Designing a minibinder for a pyridoxamine 5'-phosphate oxidase domain

The surface covered by the binder is a helical stretch, where nonpolar side chains mix with polar and charged ones, together with neighboring loops, one rich in proline. It belongs to a pyridoxamine 5'-phosphate oxidase N-terminal domain-containing protein from Chloroflexota. All structures and outcomes here are computed: plausible predictions, but unverified by experiment.

Target: MKHKVIPLKQERPFFSKDYGINPHQESGLLSWDWISERMKNSRNYWVSSTQLDGKPHVAPVWGVFTDNFLFFGTSKNSRKAKNFLNNKATIIHLESGDETVIFEGEAEPVKDFLTLSKISTLYGQKYPGYEPPPEFEPGTILFAVKPITVFAWTEADFLNTPTRWKFM

Starting binder: DADELLRKLFEKLRKLAKKNGDYSAFLKLLLRVLLIIEEFKKGGHSEEALERFFKLLEEFFEKYGDDNFDFDELYKFLFENQ

Predicted complex (target, then binder):
């Protein structure tokens, strides 16, 4: 159960009064199931990282969402891999702002062979035609992103849906 | 060593899937095996579980052959007839 976490707390995120969001209204908060399904079903994920000089880097990746972790593989020589090996802090978000999901978390390399094999199998299931070996291709690092705080809302109902989930 | 056994199982099943042409059934089967091995790993029995799967595979192919076999029948043999 190395890569399994449970969402701890659902709450209204803080916004300045200019946004018109009622900080005391609990109706309209998005469930973890709503967020989890969108994370699971997304084809691409936008992954941010911090360069050595403090500048942001962002790129889209394929990935597998399971047990509330996002896993993604990338070349060990990629900018994002080098950035995460120096600073594991990341923000991940889905492709659309219409149904926004933003994961604040930490990316760490996966070294366990059983986990690598499980995620490799799930990749093949999710992305037709992709057949990674059980430990992925040589020169690949698989990162596991542990969620810390997750934000979500819908554009269509921005006044009622902004939600923050905290993890243990 | 459980990691080496798992690699061998993965490679064997993938080779059979390419020969048989049913990659979707292979993935379903492999995911189920991996979930079971994960549970046995908690008790330190992952190598024993993998050796059992190899034994069952051997029995299946002695009975049905390893050419043009049905992955759904293999799945049933591994998980429903025990």
């Amino acid at each position: 159960m190395k890569h399994k976490v449970i969402p701890l707390k659902q709450e209204r995120p803080f916004f300045s009064k200019d946004y018109g969001i009622n900080p005391h209204q609990e109706s309209g908060l998005l469930s973890w199931d709503w967020i989890s399904e969108r994370m699971k079903n997304s084809r691409n994920y936008w992954v941010s990282s911090t360069q050595l000089d403090g500048k942001p880097h962002v790129a889209p990746v394929w990935g597998v969402f399971t047990d509330n972790f996002l896993f993604f593989g990338t070349s060990k020589n990629s900018r994002k891999a080098k950035n995460f090996l120096n600073n594991k802090a990341t923000i991940i978000h889905l492709e659309s702002g219409d149904e926004t999901v933003i994961f604040e978390g930490e990316a760490e390399p996966v070294k366990d062979f059983l986990t690598l094999s499980k995620i490799s199998t799930l990749y093949g299931q999710k992305y037709p035609g992709y057949e990674p070996p059980p430990e992925f291709e040589p020169g690949t690092i698989l990162f596991a992103v542990k969620p810390i705080t997750v934000f979500a809302w819908t554009e269509a109902d921005f006044l009622n849906t902004p939600t923050r989930w905290k993890f243990m | 060593d459980a990691d080496e056994l798992l690699r061998k199982l993965f490679e064997k099943l993938r080779k059979l899937a390419k020969k048989n042409g049913d990659y979707s059934a292979f993935l379903k089967l492999l995911l189920r095996v991996l979930l079971i091995i994960e549970e046995f790993k908690k008790g330190g029995h992952s190598e024993e579980a993998l050796e059992r799967f190899f034994k069952l595979l051997e029995e299946f192919f002695e009975k049905y052959g390893d050419d043009n076999f049905d992955f759904d029948e293999l799945y049933k043999f591994l998980f429903e007839n025990q």

The 82-residue binder meets this surface with its first two helices. Every mutation is in the binder, and each design is made from and compared with the current lead, initially the starting sequence.

1. With Asp3Val, Phe10Leu, Tyr23Met and Leu27Arg, the predicted hold on the target loosens greatly. No reliable pose emerges, so only the old contacts can guide us. In helix 1, Asp3 and Phe10 rest on target Phe113 and Pro134. In helix 2, Tyr23 meets target Glu131, and Leu27 covers Thr121, Gly124 and Gln125. A long, charged arginine may suit that uncharged patch poorly.

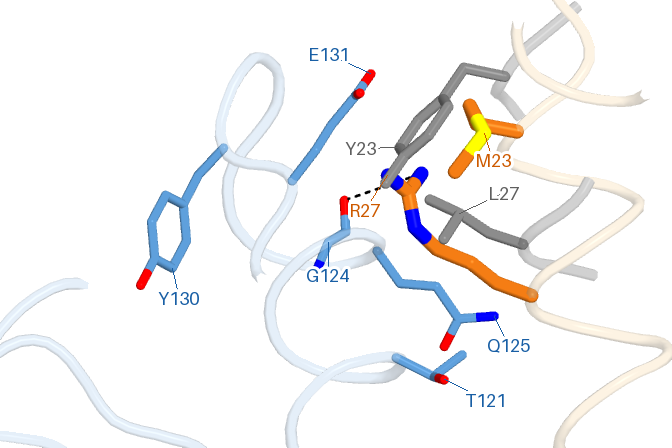
Leu27Arg and Tyr23Met near target Thr121, Gly124, Gln125 and Glu131, with old side chains gray, new ones orange and target residues blue. Only one of the repeated predictions is pictured each time, with dashes for its possible hydrogen bonds; the discussion ignores those that don't recur across predictions.

2. The short version for Leu27Met with Lys41Arg: likely much worse binding. Both mutations look conservative, yet the binder can no longer be placed with confidence. Methionine is more flexible than the leucine lying against target Thr121, and arginine reshapes the charged tip that pairs with target Asp112. Either could be responsible.

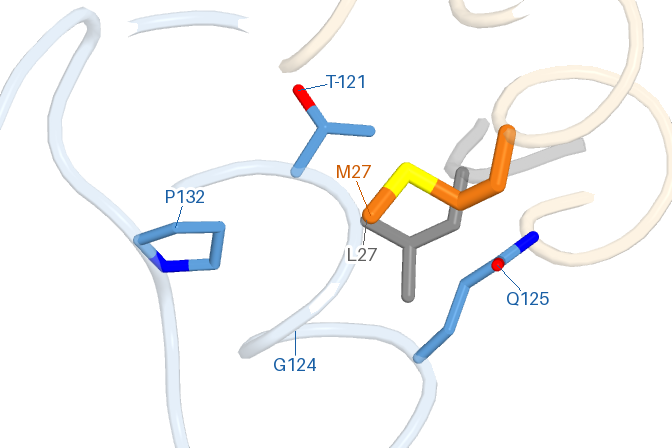
Leu27Met beside target Thr121, Gly124, Gln125 and Pro132.

3. Versus the current lead, the variant with Arg14Leu, Lys18Glu, Tyr23Ile and Glu38Asp is probably a far weaker binder. Its pose is uncertain. Leucine cannot reproduce the hydrogen bond from the Arg14 side chain to the backbone of target Pro132, and isoleucine removes the ring beside target Glu131. Aspartate may be too short for the salt bridge Glu38 makes with target Lys118. Lys18 has no steady contact to lose.

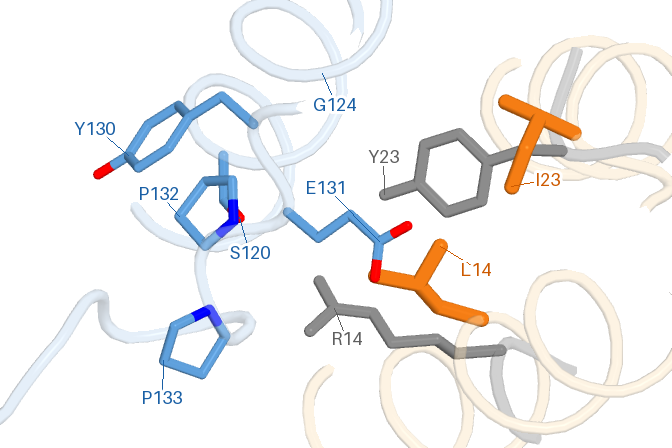
Arg14Leu and Tyr23Ile, laid onto the earlier pose, near target Glu131, Pro132 and Pro133.

4. With Lys18Ala and Leu34Phe, the modelled grip slackens sharply. The binder finds no dependable position. Leu34, in helix 2, sits against the small target Ser117, where a rigid ring might crowd the helices apart. This makes it the likelier cause, although losing Lys18 could matter indirectly.

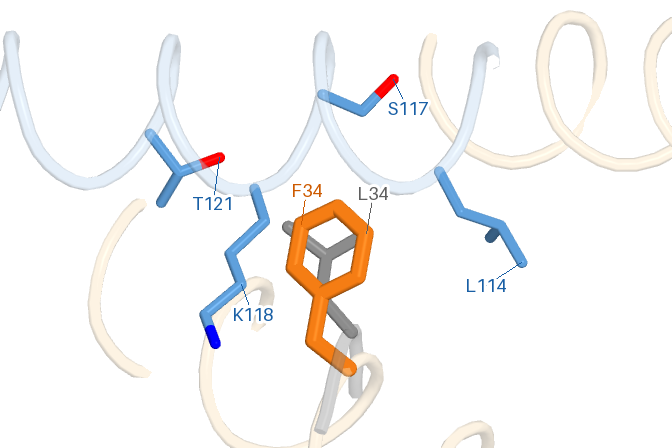
Leu34Phe among target Leu114, Ser117, Lys118 and Thr121.

5. In short, for Leu30Gln with Asp72Asn: likely better binding. Leu30 simply leans on target Thr121, whereas Gln30 keeps that contact and adds a hydrogen bond. Threonine offers both a methyl and a hydroxyl, so a side chain with a carbon stem and an amide tip suits it. Arg14 and Leu34 gain contact with target Pro133 and Lys118, respectively, while Leu6 and Phe10 ease away from target Leu114 and Pro134. The hydrogen bond is a plausible source of the gain, though Asn72, off the interface in helix 4, is not tested separately. This design becomes the current lead.

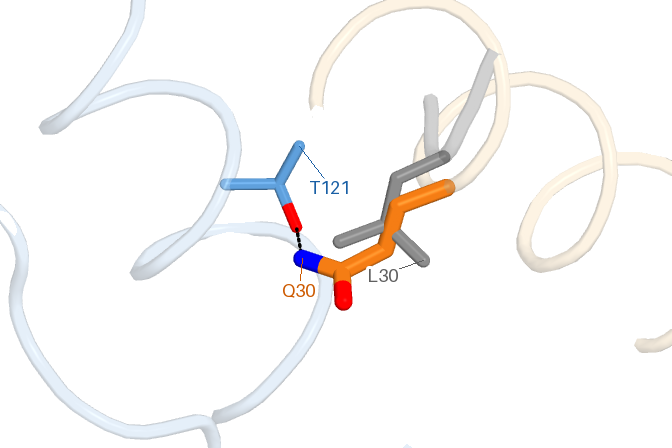
Leu30Gln beside target Thr121.

6. Against the current lead, the variant with Arg7Ile, Lys28Ala, Lys41Ile and Lys42Gln is probably the weaker binder. Ile7 still touches target Phe113 but cannot pair with Glu135. Ile41 gives up the salt bridge to target Asp112 and only grazes Leu114. Positions 28 and 42 remain marginal, and other packing shifts both ways. The lost charge pairs probably explain the decline, so the lead stands.

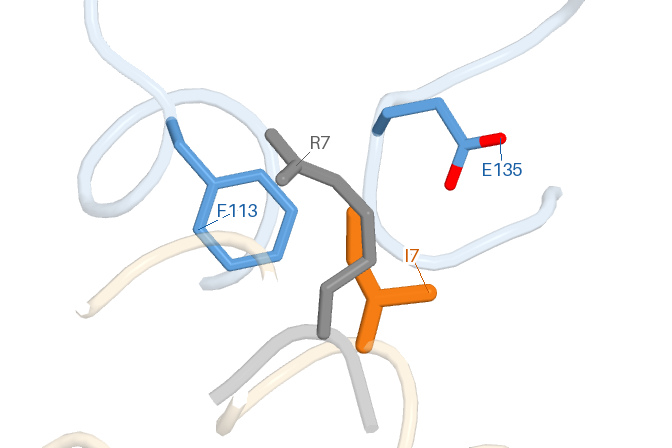
Arg7Ile beside target Phe113 and Glu135.

7. With Leu31Ile and Glu38Arg, the predicted hold becomes far looser. No convincing complex forms in the model. Glu38 lies along target Leu114 and pairs with Lys118, so arginine would replace attraction with repulsion. Isoleucine, branching closer to the backbone, may also fit target Leu122 less well than Leu31 does.

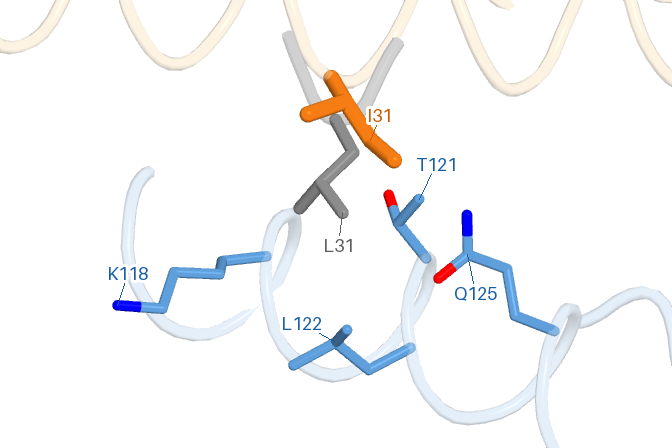
Leu31Ile, laid onto the earlier pose, near target Lys118, Thr121, Leu122 and Gln125.

8. The short version for Ala17Gly, Arg32Ile, Ile37Val and Leu50Ile: likely much poorer binding. The pose becomes unreliable, and the contacts do not explain why, since only Ile37 reaches the target, brushing Leu114. Glycine and beta-branched residues tend to favor helices less, so the binder's own fold may suffer.

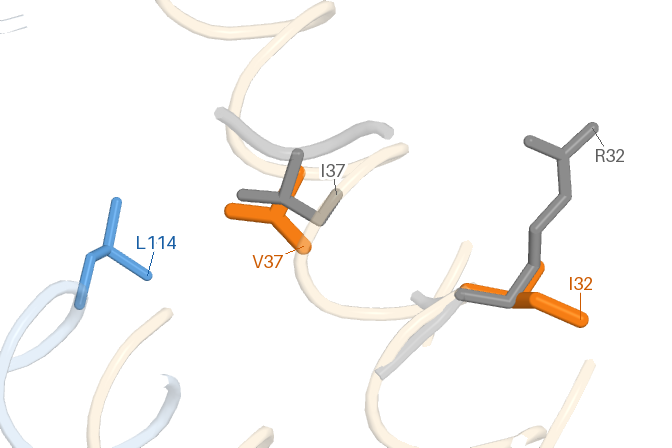
Ile37Val and Arg32Ile, with target Leu114.

9. Compared with the current lead, the variant with Asp3Val, Arg14Met, Leu31Lys and Leu34Val probably binds far more weakly. It has no well-defined pose. Asp3 borders target Phe113, and Arg14 in this lead hydrogen-bonds to the backbone of target Glu131, a role methionine cannot fill. Lys31 would bring charge to the nonpolar target Leu122, while Val34 may fall short of Ser117 and Lys118. The blame cannot be divided.

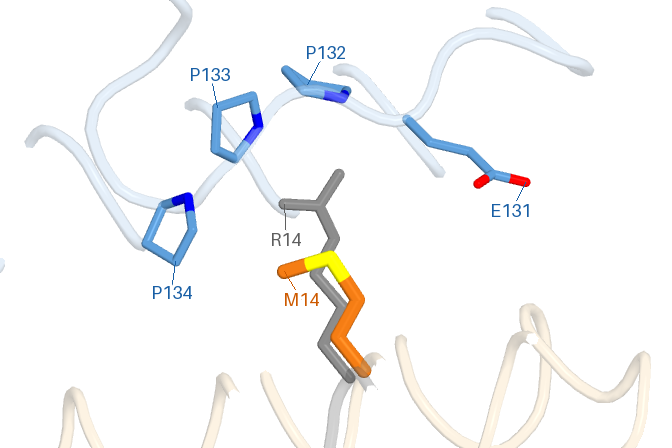
Arg14Met, laid onto the earlier pose, near target Glu131, Pro132, Pro133 and Pro134.

10. With Glu38Ile and Lys41Asn, the computed hold weakens drastically. The model cannot settle on a placement. These neighbors on helix 2 normally pair with target Lys118 and Asp112, respectively, and neither replacement is charged. Isoleucine could in principle still cover target Leu114, which suggests that nonpolar contact alone is insufficient here.

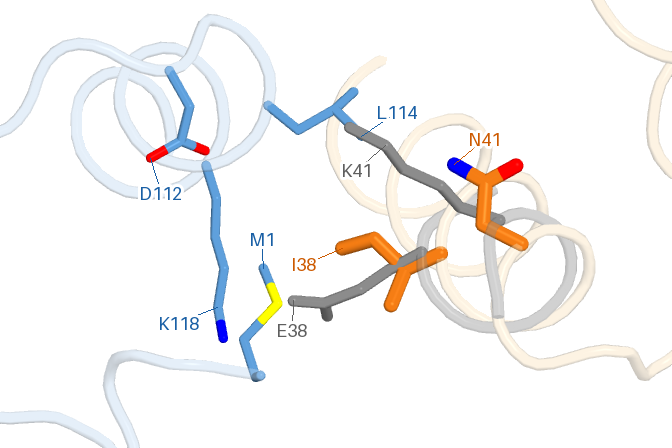
Glu38Ile and Lys41Asn near target Asp112, Leu114 and Lys118.

11. In brief, for Asp3Glu with Phe10Trp: likely much worse binding. Both enlarge side chains on helix 1, and the resulting pose is doubtful. Asp3 adjoins target Phe113, while Phe10 only skims Pro134. Tryptophan may be too bulky for this space, though the longer acid could also interfere.

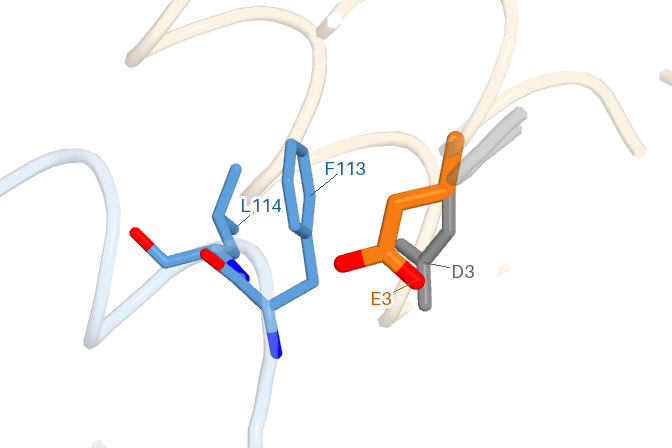
Asp3Glu, laid onto the earlier pose, beside target Phe113 and Leu114.

12. Versus the current lead, the variant with Phe10Leu, Glu11Asn, Lys42Glu and Gly43Ala is probably a much stronger binder. Leu10 trades a faint touch on target Pro134 for packing against Phe113. Leu6 and Leu34 now engage target Leu114, and Glu38 lies closer along Lys118, although Asp3 leaves Phe113 and Arg14 loses its hydrogen bond. Position 42 stays peripheral, while Asn11 and Ala43 make no steady contact. Leucine may let the helices seat better and alanine may stabilize helix 2, but neither is isolated. Phe10Leu also appears in design 1, so its companions evidently matter. All four mutations carry forward into the new lead.

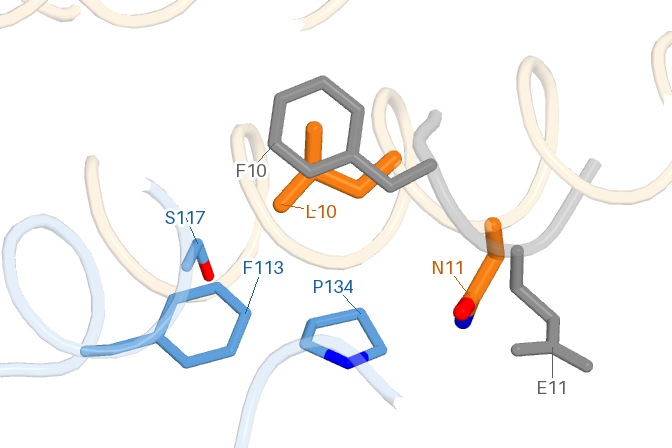
Phe10Leu and Glu11Asn near target Phe113, Ser117 and Pro134.

13. With Tyr23Met and Leu27His, the predicted hold loosens markedly. Met23 still meets target Glu131. His27 keeps leucine's partners, target Thr121, Gly124 and Gln125, and adds a hydrogen bond to Glu131. Helix 1 also gains contacts with the proline-rich loop, but Glu38 loses its packing and salt bridge with target Lys118. Gains at one end of the site seem to cost more at the other.

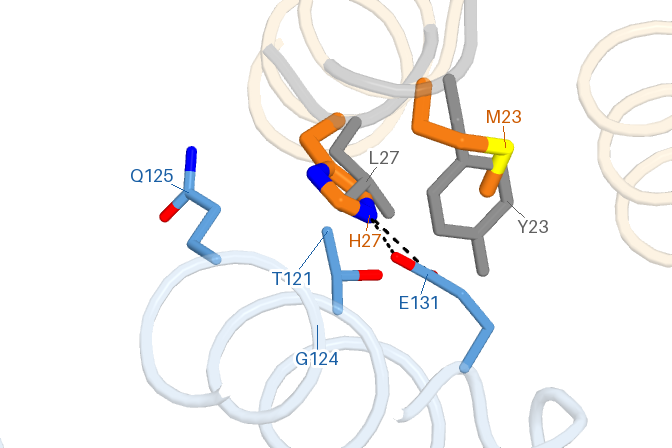
Leu27His and Tyr23Met beside target Thr121, Gly124, Gln125 and Glu131.

14. The short version for Leu27Phe, Leu35Phe, Glu38Asp and Lys41Tyr: likely far worse binding. No trustworthy pose remains. Rings replace Leu27, over target Gly124, and Leu35, at the fringe of target Lys118. Meanwhile, the acid reaching that lysine is shortened and the charge facing target Asp112 disappears. Crowding and poorer charge pairing may both contribute.

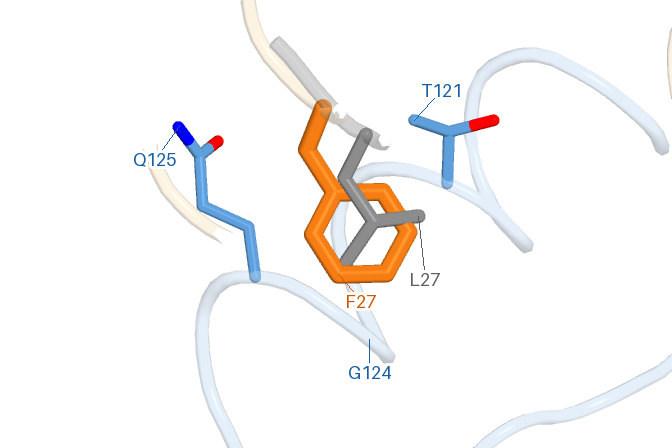
Leu27Phe beside target Thr121, Gly124 and Gln125.

15. Next to the current lead, the variant with Leu27His and Gly65Lys is probably much the weaker binder. His27 again keeps leucine's contacts and bonds to target Glu131, while position 65, in a loop, stays clear of the target. Leu31 gains target Thr121, but Leu34 and Glu38 lift off Leu114, and Glu38 packs less against Lys118. Both histidine variants thus lose contact around Glu38, suggesting that His27 shifts helix 2 unfavorably.

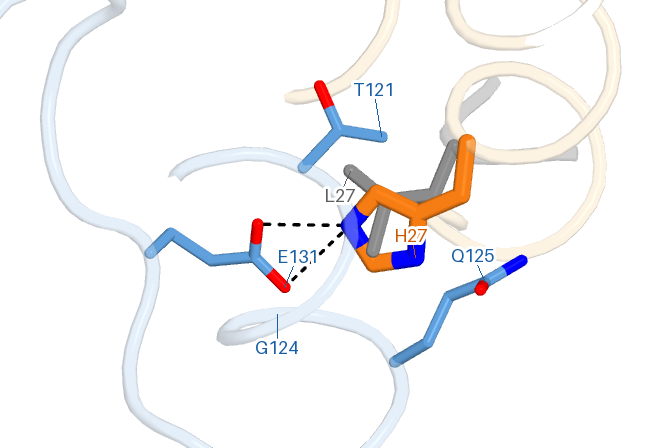
Leu27His beside target Thr121, Gly124, Gln125 and Glu131.

The best overall is design 12, which has a confidently modelled interface and is predicted to bind far better than the start. It carries Phe10Leu, Glu11Asn, Leu30Gln, Lys42Glu, Gly43Ala and Asp72Asn.

Final binder: DADELLRKLLNKLRKLAKKNGDYSAFLKLQLRVLLIIEEFKEAGHSEEALERFFKLLEEFFEKYGDDNFDFNELYKFLFENQ

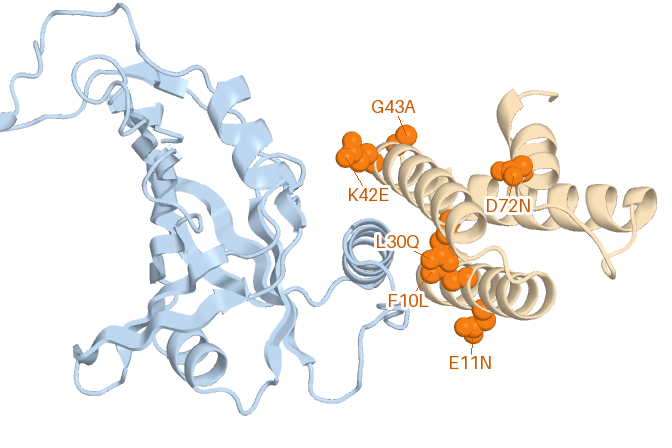
The final complex, with the target pale blue, the binder pale orange and side chains that differ from the start as orange spheres.

What does this target want? The predictions favor medium-sized aliphatic side chains along its helical surface: binder Leu6 and Leu10 on target Phe113, Leu6, Leu34 and Ile37 on Leu114, Leu31 on Leu122, and Leu27 across Thr121, Gly124 and Gln125. They also favor a polar partner for target Thr121, supplied by Gln30. Long charged side chains complete the interface, pairing binder Arg7 with target Glu135, Glu38 with Lys118, and Lys41 with Asp112. Binder Tyr23 and Arg14 rest against the proline-rich loop.

The predictions disfavor designs that replace Leu27, shorten, neutralize or reverse Glu38, remove the charges at 7 and 41, or add bulk at 10 or 34. Because the mutations come in groups, these are tendencies rather than single-residue rules. A new hydrogen bond appears to help only when the core packing and salt bridges survive with it.